Our target is a response regulator receiver protein from Cyanothece sp. The site is a leucine-rich helical surface, bordered by charged residues and neighbouring loops.

Here is the target sequence: MKALIVDQCLLLGTLLSRDLQDLGIGAIAVDTIARAKTEILRSKPDVLITDLFFKDGDFLEFASYRELFPIILLTIHHDSIGSDELKKGVDTCLHKSVNPIPLLVVAEKLVERRRAATLCRPILSGKI

We start from this 64-residue minibinder: MTKNEEYKFLRKYLRNSKLYELAEKLAKEAKNMSAEEVLEKYADLPPEEQKYAKIFLKTFKEIQ

Computed backbone of the complex, before any changes:
């Protein structure tokens, strides 16, 4: 599994990427939307882990990528953000101080759900 | 401290939401100020938090 971390503060994103690497996960940190889009084109991640805001926009710039991989929002404002608004742009939201093991568990579940949904796609597209 | 030891120290303390919020404030301030200028602004922090801020700002400036 490979994670792309997009964090406005490159140091904080890098520290998280090292935590995930220590758990056996491929992880790369970038600090802008433009660099994140370039990295997605170079090598598609299995999960995107994003901050709220960047110098070149906000996390909603990634919303269309939900067709390709799950997106996790990390924010210190977790408790003040409405869940309905987040559902339009991301798969889930966690507090930015989350421990790496719980974060990885959430990421793996989201990736597994996407893989299971893809295999069941003809069944799910049936209508009555 | 070596660079690996500094990263390990910072990673240990980022599990605390108060210290994570401090880190984001320090990073925002350090975009336009030297590490020393930012540390003077936060001189009232407890000694352990001052140590954290010093290591964070040193590492932040090196990676930029």
């Amino acid at each position: 599994m490979k994670a792309l971390i997009v964090d406005q503060c490159l140091l904080l994103g890098t520290l998280l990427s090292r935590d995930l690497q220590d758990l056996g996960i491929g992880a790369i940190a970038v600090d802008t939307i433009a660099r994140a889009k370039t990295e997605i084109l170079r090598s598609k991640p299995d999960v995107l882990i994003t901050d709220l805001f960047f110098k070149d926009g906000d996390f909603l710039e990634f919303a269309s990528y939900r067709e390709l991989f799950p997106i996790i929002l990390l924010t210190i404002h977790h408790d003040s953000i409405g869940s309905d608004e987040l559902k339009k742009g991301v798969d889930t939201c966690l507090h930015k101080s989350v421990n790496p093991i719980p974060l990885l568990v959430v990421a793996e579940k989201l990736v597994e759900r996407r893989r299971a949904a893809t295999l069941c796609r003809p069944i799910l597209s049936g209508k009555i | 401290m070596t660079k690996n030891e500094e990263y390990k120290f910072l990673r240990k303390y980022l599990r605390n939401s108060k210290l994570y919020e401090l880190a984001e404030k320090l990073a925002k301030e350090a975009k336009n100020m030297s590490a020393e200028e930012v540390l003077e602004k936060y001189a009232d922090l407890p000694p352990e938090e001052q140590k954290y801020a010093k290591i964070f700002l040193k590492t932040f400036k090196e990676i930029q």

The structures and binding changes we discuss are all predictions of a computational model, not experimental observations.

At the outset, binder L10, L14, F56 and F60 cover a patch formed by target C9, L11, L12 and L15. On one side, binder R11 forms salt bridges with target D19 and D22. On the other, binder E24 pairs with target K96. Each trial modifies the best design so far, the incumbent, and is compared with it.

We begin with F60->V, and the predicted effect is strongly negative. On binder helix 4, the phenylalanine rests against target C9 and L11. Valine is also hydrophobic but may be too short to cover them. The variant cannot be placed reliably on the target, so its contacts are unknown.

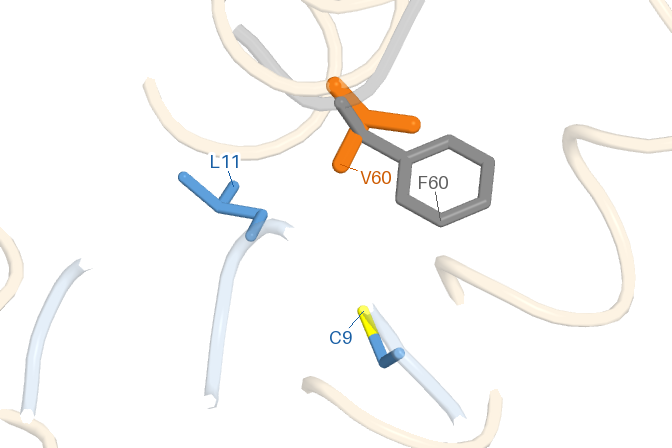
F60->V is shown beside target C9 and L11, with the old side chain gray, the new one orange and the target's residues blue. In every panel, a dashed line is a polar contact in that particular model; some don't hold up in repeat predictions, and the text doesn't count them.

One turn earlier on that helix, F56->Y scores far below the incumbent. The original ring lies against target L11 and L12. Tyrosine adds only a hydroxyl, but burying a polar group without a partner is costly. That explanation is an inference, since the variant has no dependable bound structure.

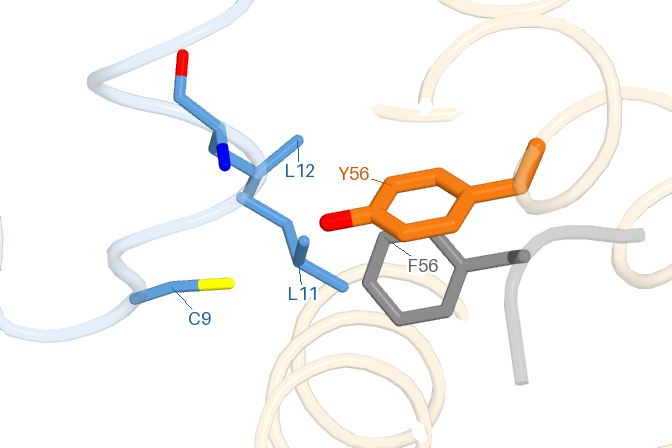
F56->Y is shown with target C9, L11 and L12.

With Y7->H/R15->Y/Y20->W/A27->G, the modelled interaction gets weaker. Binder H7 stays against target L15 and hydrogen-bonds to target R18. At binder position 15, a salt bridge with target D19 becomes a hydrogen bond. Binder W20 exchanges target S97 for I76, which binder E21 no longer reaches, and the glycine only grazes target C9. We cannot assign the loss to any one substitution.

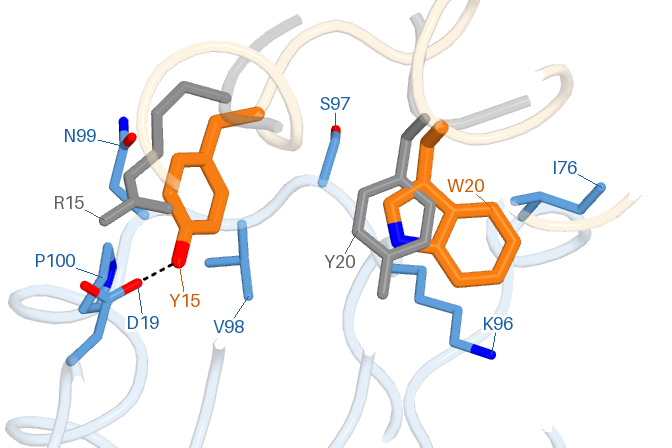
R15->Y/Y20->W is shown with target D19, I76, K96, S97, V98, N99 and P100.

Next is Y7->E, and the predicted effect is positive. On binder helix 1, glutamate preserves the tyrosine's contacts with target L15 and R18 while adding a salt bridge to that arginine. The charge pairing plausibly outweighs the contacts lost elsewhere, binder A27 with target C9 and binder I63 with target T14. This design becomes the incumbent.

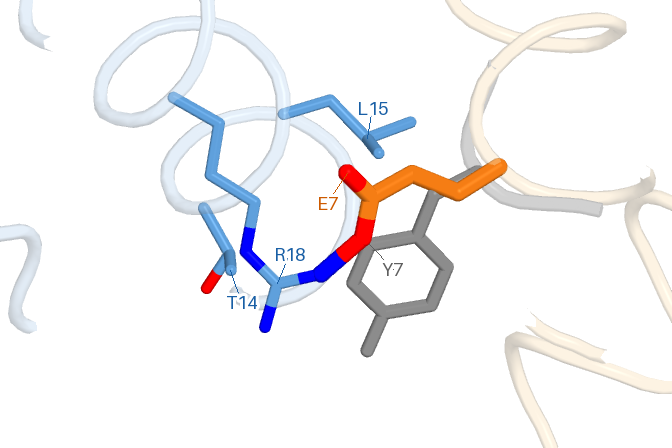
Y7->E is shown with target T14, L15 and R18.

The pair Y20->R/F56->A is expected to reduce affinity greatly. Binder Y20, on helix 2, lies against target L12, K96 and S97, so arginine would bring a positive charge near a lysine. Alanine removes the ring covering target L11 and L12. Either could hurt, and no trustworthy complex emerges to show the new contacts.

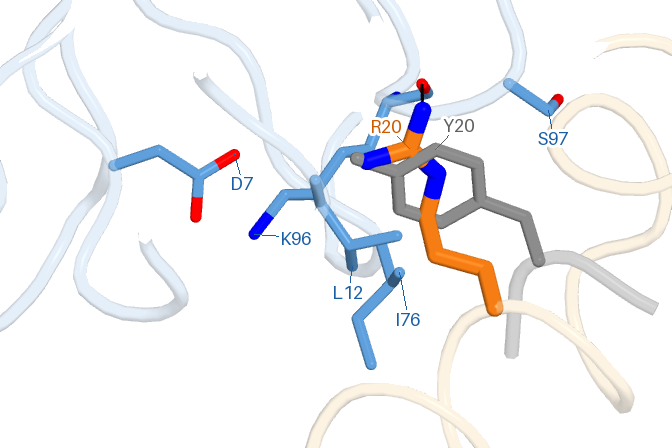
Y20->R is shown with target D7, L12, I76, K96 and S97.

On binder helix 2, S17->P/K28->E scores above the incumbent. The serine only brushes target H95 and S97, whereas proline settles against S97 and may also stiffen the local backbone. Binder position 28 makes no lasting target contact in either form, although its charge reversal could act indirectly. We cannot separate the two effects, and both substitutions carry forward.

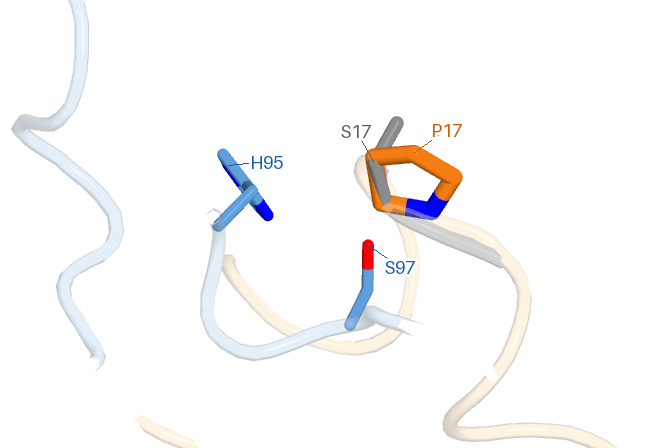
S17->P is shown with target H95 and S97.

With E7->V, the predicted effect is negative. The salt bridge to target R18 disappears, and the short, branched valine hardly reaches target L15 or R18. Both charge and reach may contribute to the difference.

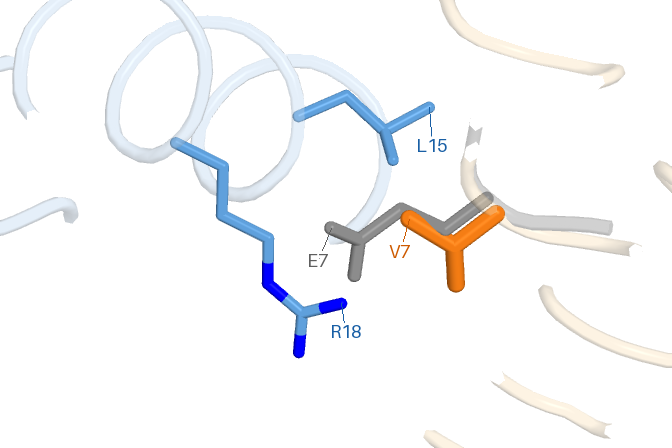
E7->V is shown with target L15 and R18.

Now take E24->V: the modelled interaction gets much weaker. On binder helix 2, the glutamate touches target I76 and pairs with target K96. Valine instead meets target Q8, and the whole binder shifts. New contacts form, but binder R11 loses its salt bridge to target D22 and binder L14 leaves target L15. This suggests that the glutamate helps hold the binder in register.

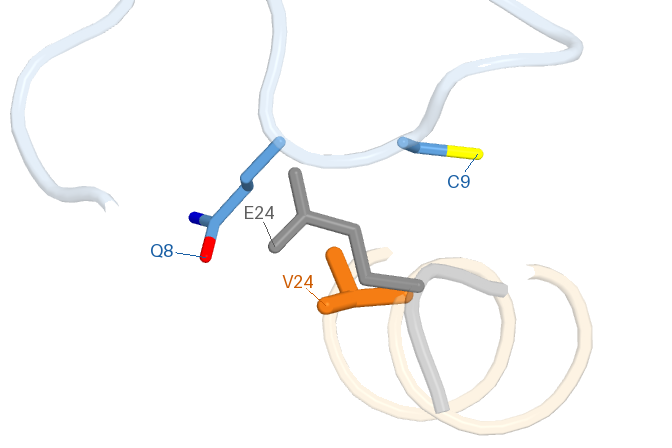
E24->V is shown with target Q8 and C9, with the old binder laid onto the new pose.

The combination L10->M/D44->G/T59->H/I63->M is expected to enhance affinity. Binder M10 still contacts target L15, and binder H59 still contacts target L11. Position 44, in a binder loop, has no persistent target contact before or after. Binder M63 retains target L10 and L11 and also reaches target T14. Long, flexible methionine may fit this edge better, though the trial does not isolate it. All four substitutions enter the incumbent.

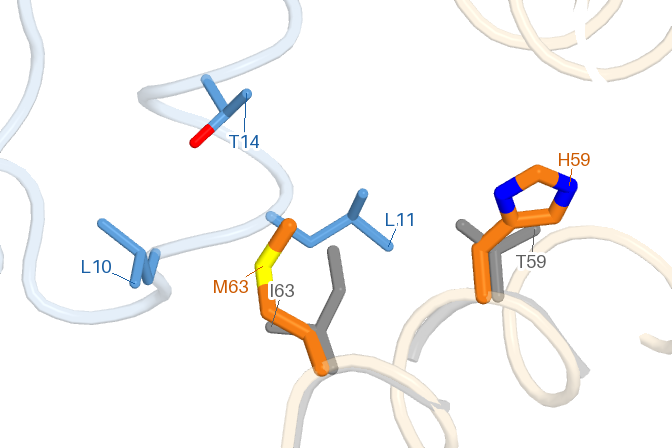
T59->H/I63->M is shown with target L10, L11 and T14.

On this new background, E24->V scores far below the incumbent. Valine again gives up target I76 and K96 for Q8, the binder moves, and binder R11 loses its pairing with target D22. The glutamate sits close to the like-charged target D51, but relieving that repulsion apparently does not make up for these losses.

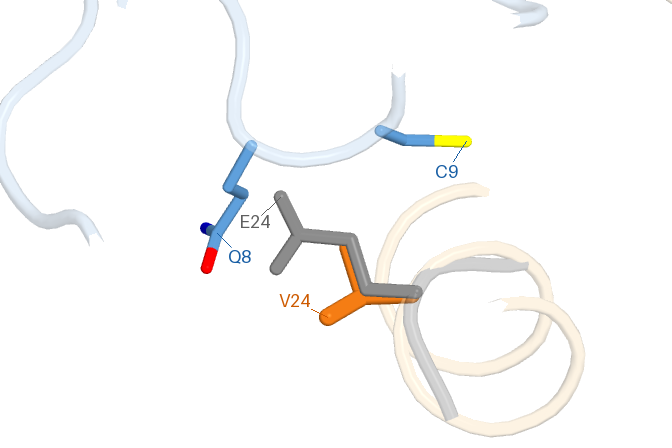
E24->V is shown beside target Q8 and C9, with the old binder superimposed on the new pose.

For R11->Q/R15->F/E21->A/E24->Y, the predicted effect is strongly negative. Binder Q11 replaces the salt bridges to target D19 and D22 with hydrogen bonds, and binder Y24 does likewise at target K96 while also bonding to target D51. Binder A21 loses target I76. Meanwhile, binder F15 spreads over target L16 and the loop from S97 to P100. The added packing may be a poor exchange for the charge pairs, though the individual effects are unresolved.

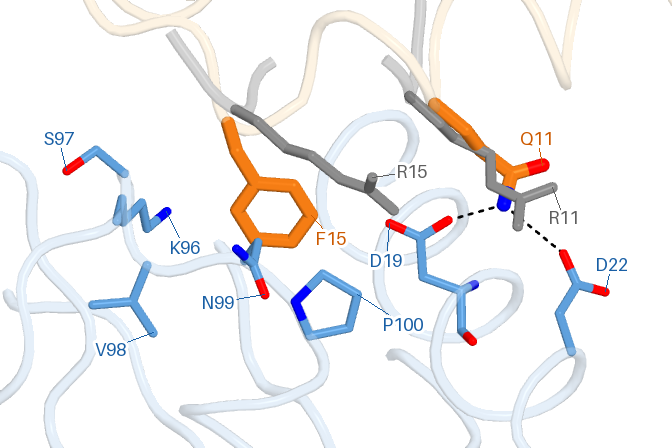
R11->Q/R15->F is shown with target D19, D22, K96, S97, V98, N99 and P100.

With E24->V/H59->Y, the modelled interaction becomes much weaker. In the incumbent, these positions meet target I76 and K96, and target L11, respectively. The variant's placement is too uncertain to read contacts from. Given its earlier results, valine could suffice to explain the drop, so we learn little about the tyrosine.

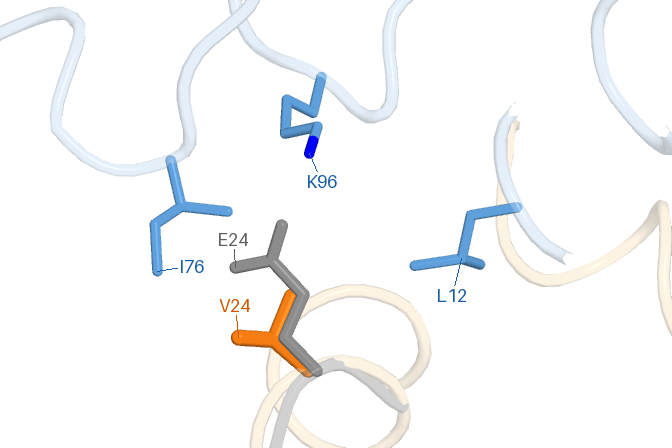
E24->V is shown with target L12, I76 and K96, with the variant laid onto the earlier design's pose.

On binder helix 1, L14->E is expected to reduce affinity sharply. Leucine contacts both target L12 and L15, while glutamate keeps only L12. Placing a charge against this greasy patch is probably expensive, even though binder R15 gains a salt bridge with target D19.

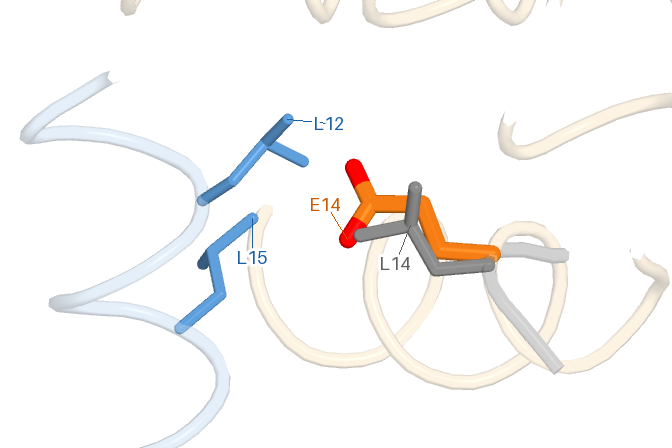
L14->E is shown with target L12 and L15.

The pair E24->V/F60->H scores far below the incumbent. Valine once more meets target Q8 in a shifted complex, and binder R11 loses its packing against target L15, R18 and D19. Where binder F60 rests on target C9, histidine only skims target L11. The shift resembles those seen with valine alone, leaving the histidine's share unclear.

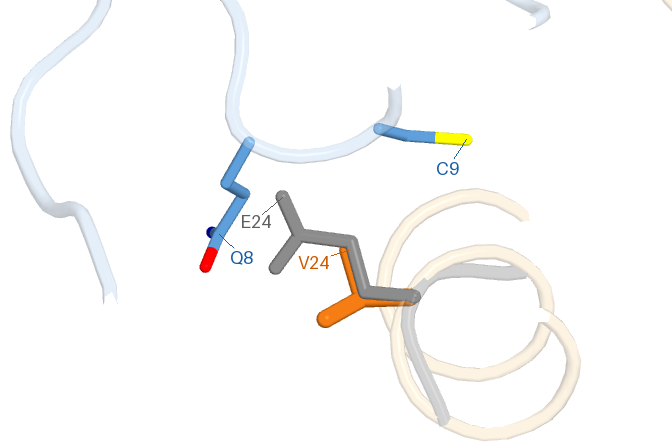
E24->V is shown near target Q8 and C9, with the old binder overlaid on the new pose.

Consider F56->L, whose predicted effect is strongly negative. Leucine preserves hydrophobicity but lacks the broad, flat ring that covers target L11 and L12. No reliable binding arrangement emerges. Together with the tyrosine result, this suggests that the position is sensitive to both shape and polarity.

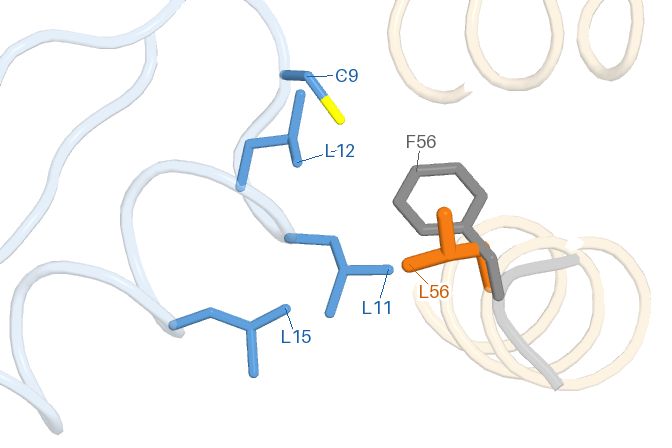
F56->L is shown with target C9, L11, L12 and L15, with the variant laid onto the earlier design's pose.

With E7->Q/F56->P, the modelled interaction gets far weaker. Glutamine removes the charge that pairs with target R18. Proline removes the ring from target L11 and L12 and may disrupt binder helix 4. Earlier trials make position 56 the likelier cause, but there is no credible complex in which to check.

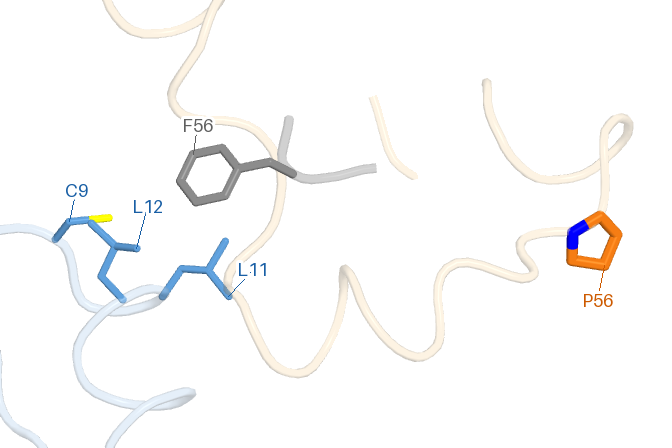
F56->P is shown with target C9, L11 and L12.

For E7->G, the predicted effect is about neutral, and the incumbent stays. Glycine loses the salt bridge with target R18 and makes only glancing contact with target L15. The contacts do not explain why glycine is tolerated when valine is not, and they caution us against treating that salt bridge as essential.

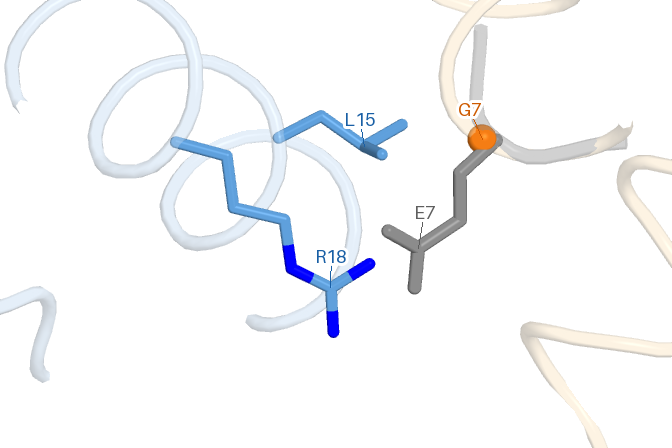
E7->G is shown with target L15 and R18.

The best design overall is therefore the one from the ninth trial, carrying Y7->E/L10->M/S17->P/K28->E/D44->G/T59->H/I63->M. It scores far above the starting design, and its interface is predicted with confidence.

Here is its sequence: MTKNEEEKFMRKYLRNPKLYELAEKLAEEAKNMSAEEVLEKYAGLPPEEQKYAKIFLKHFKEMQ

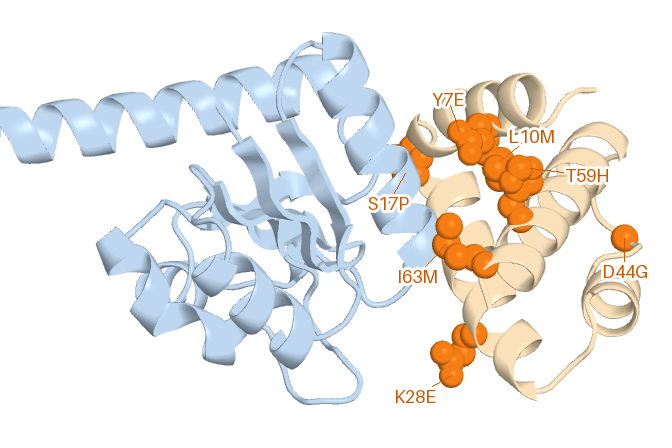
The whole final complex is shown with the target pale blue, the binder pale orange and the side chains that differ from the start as orange spheres.

So what does this target want from a binder? The predictions favor a hydrophobic centre over target C9, L11, L12 and L15, supplied by leucine at binder position 14 and phenylalanines at 56 and 60. Around it, they favor complementary charges: glutamate at binder position 24 facing target K96, and probably arginine at 11 facing target D19 and D22, although that arginine is changed only alongside other residues.

At the rim, binder position 7 does better with glutamate than with tyrosine or valine, yet glycine serves about as well. Proline at binder position 17, methionines at 10 and 63, and histidine at 59 belong to favored combinations, without individual proof.

The predictions argue against a negative charge at binder position 14, valine at 24 or 60, and even seemingly conservative replacements of binder F56. They favor keeping the nonpolar centre and its flanking charge pairs intact while refining the edges.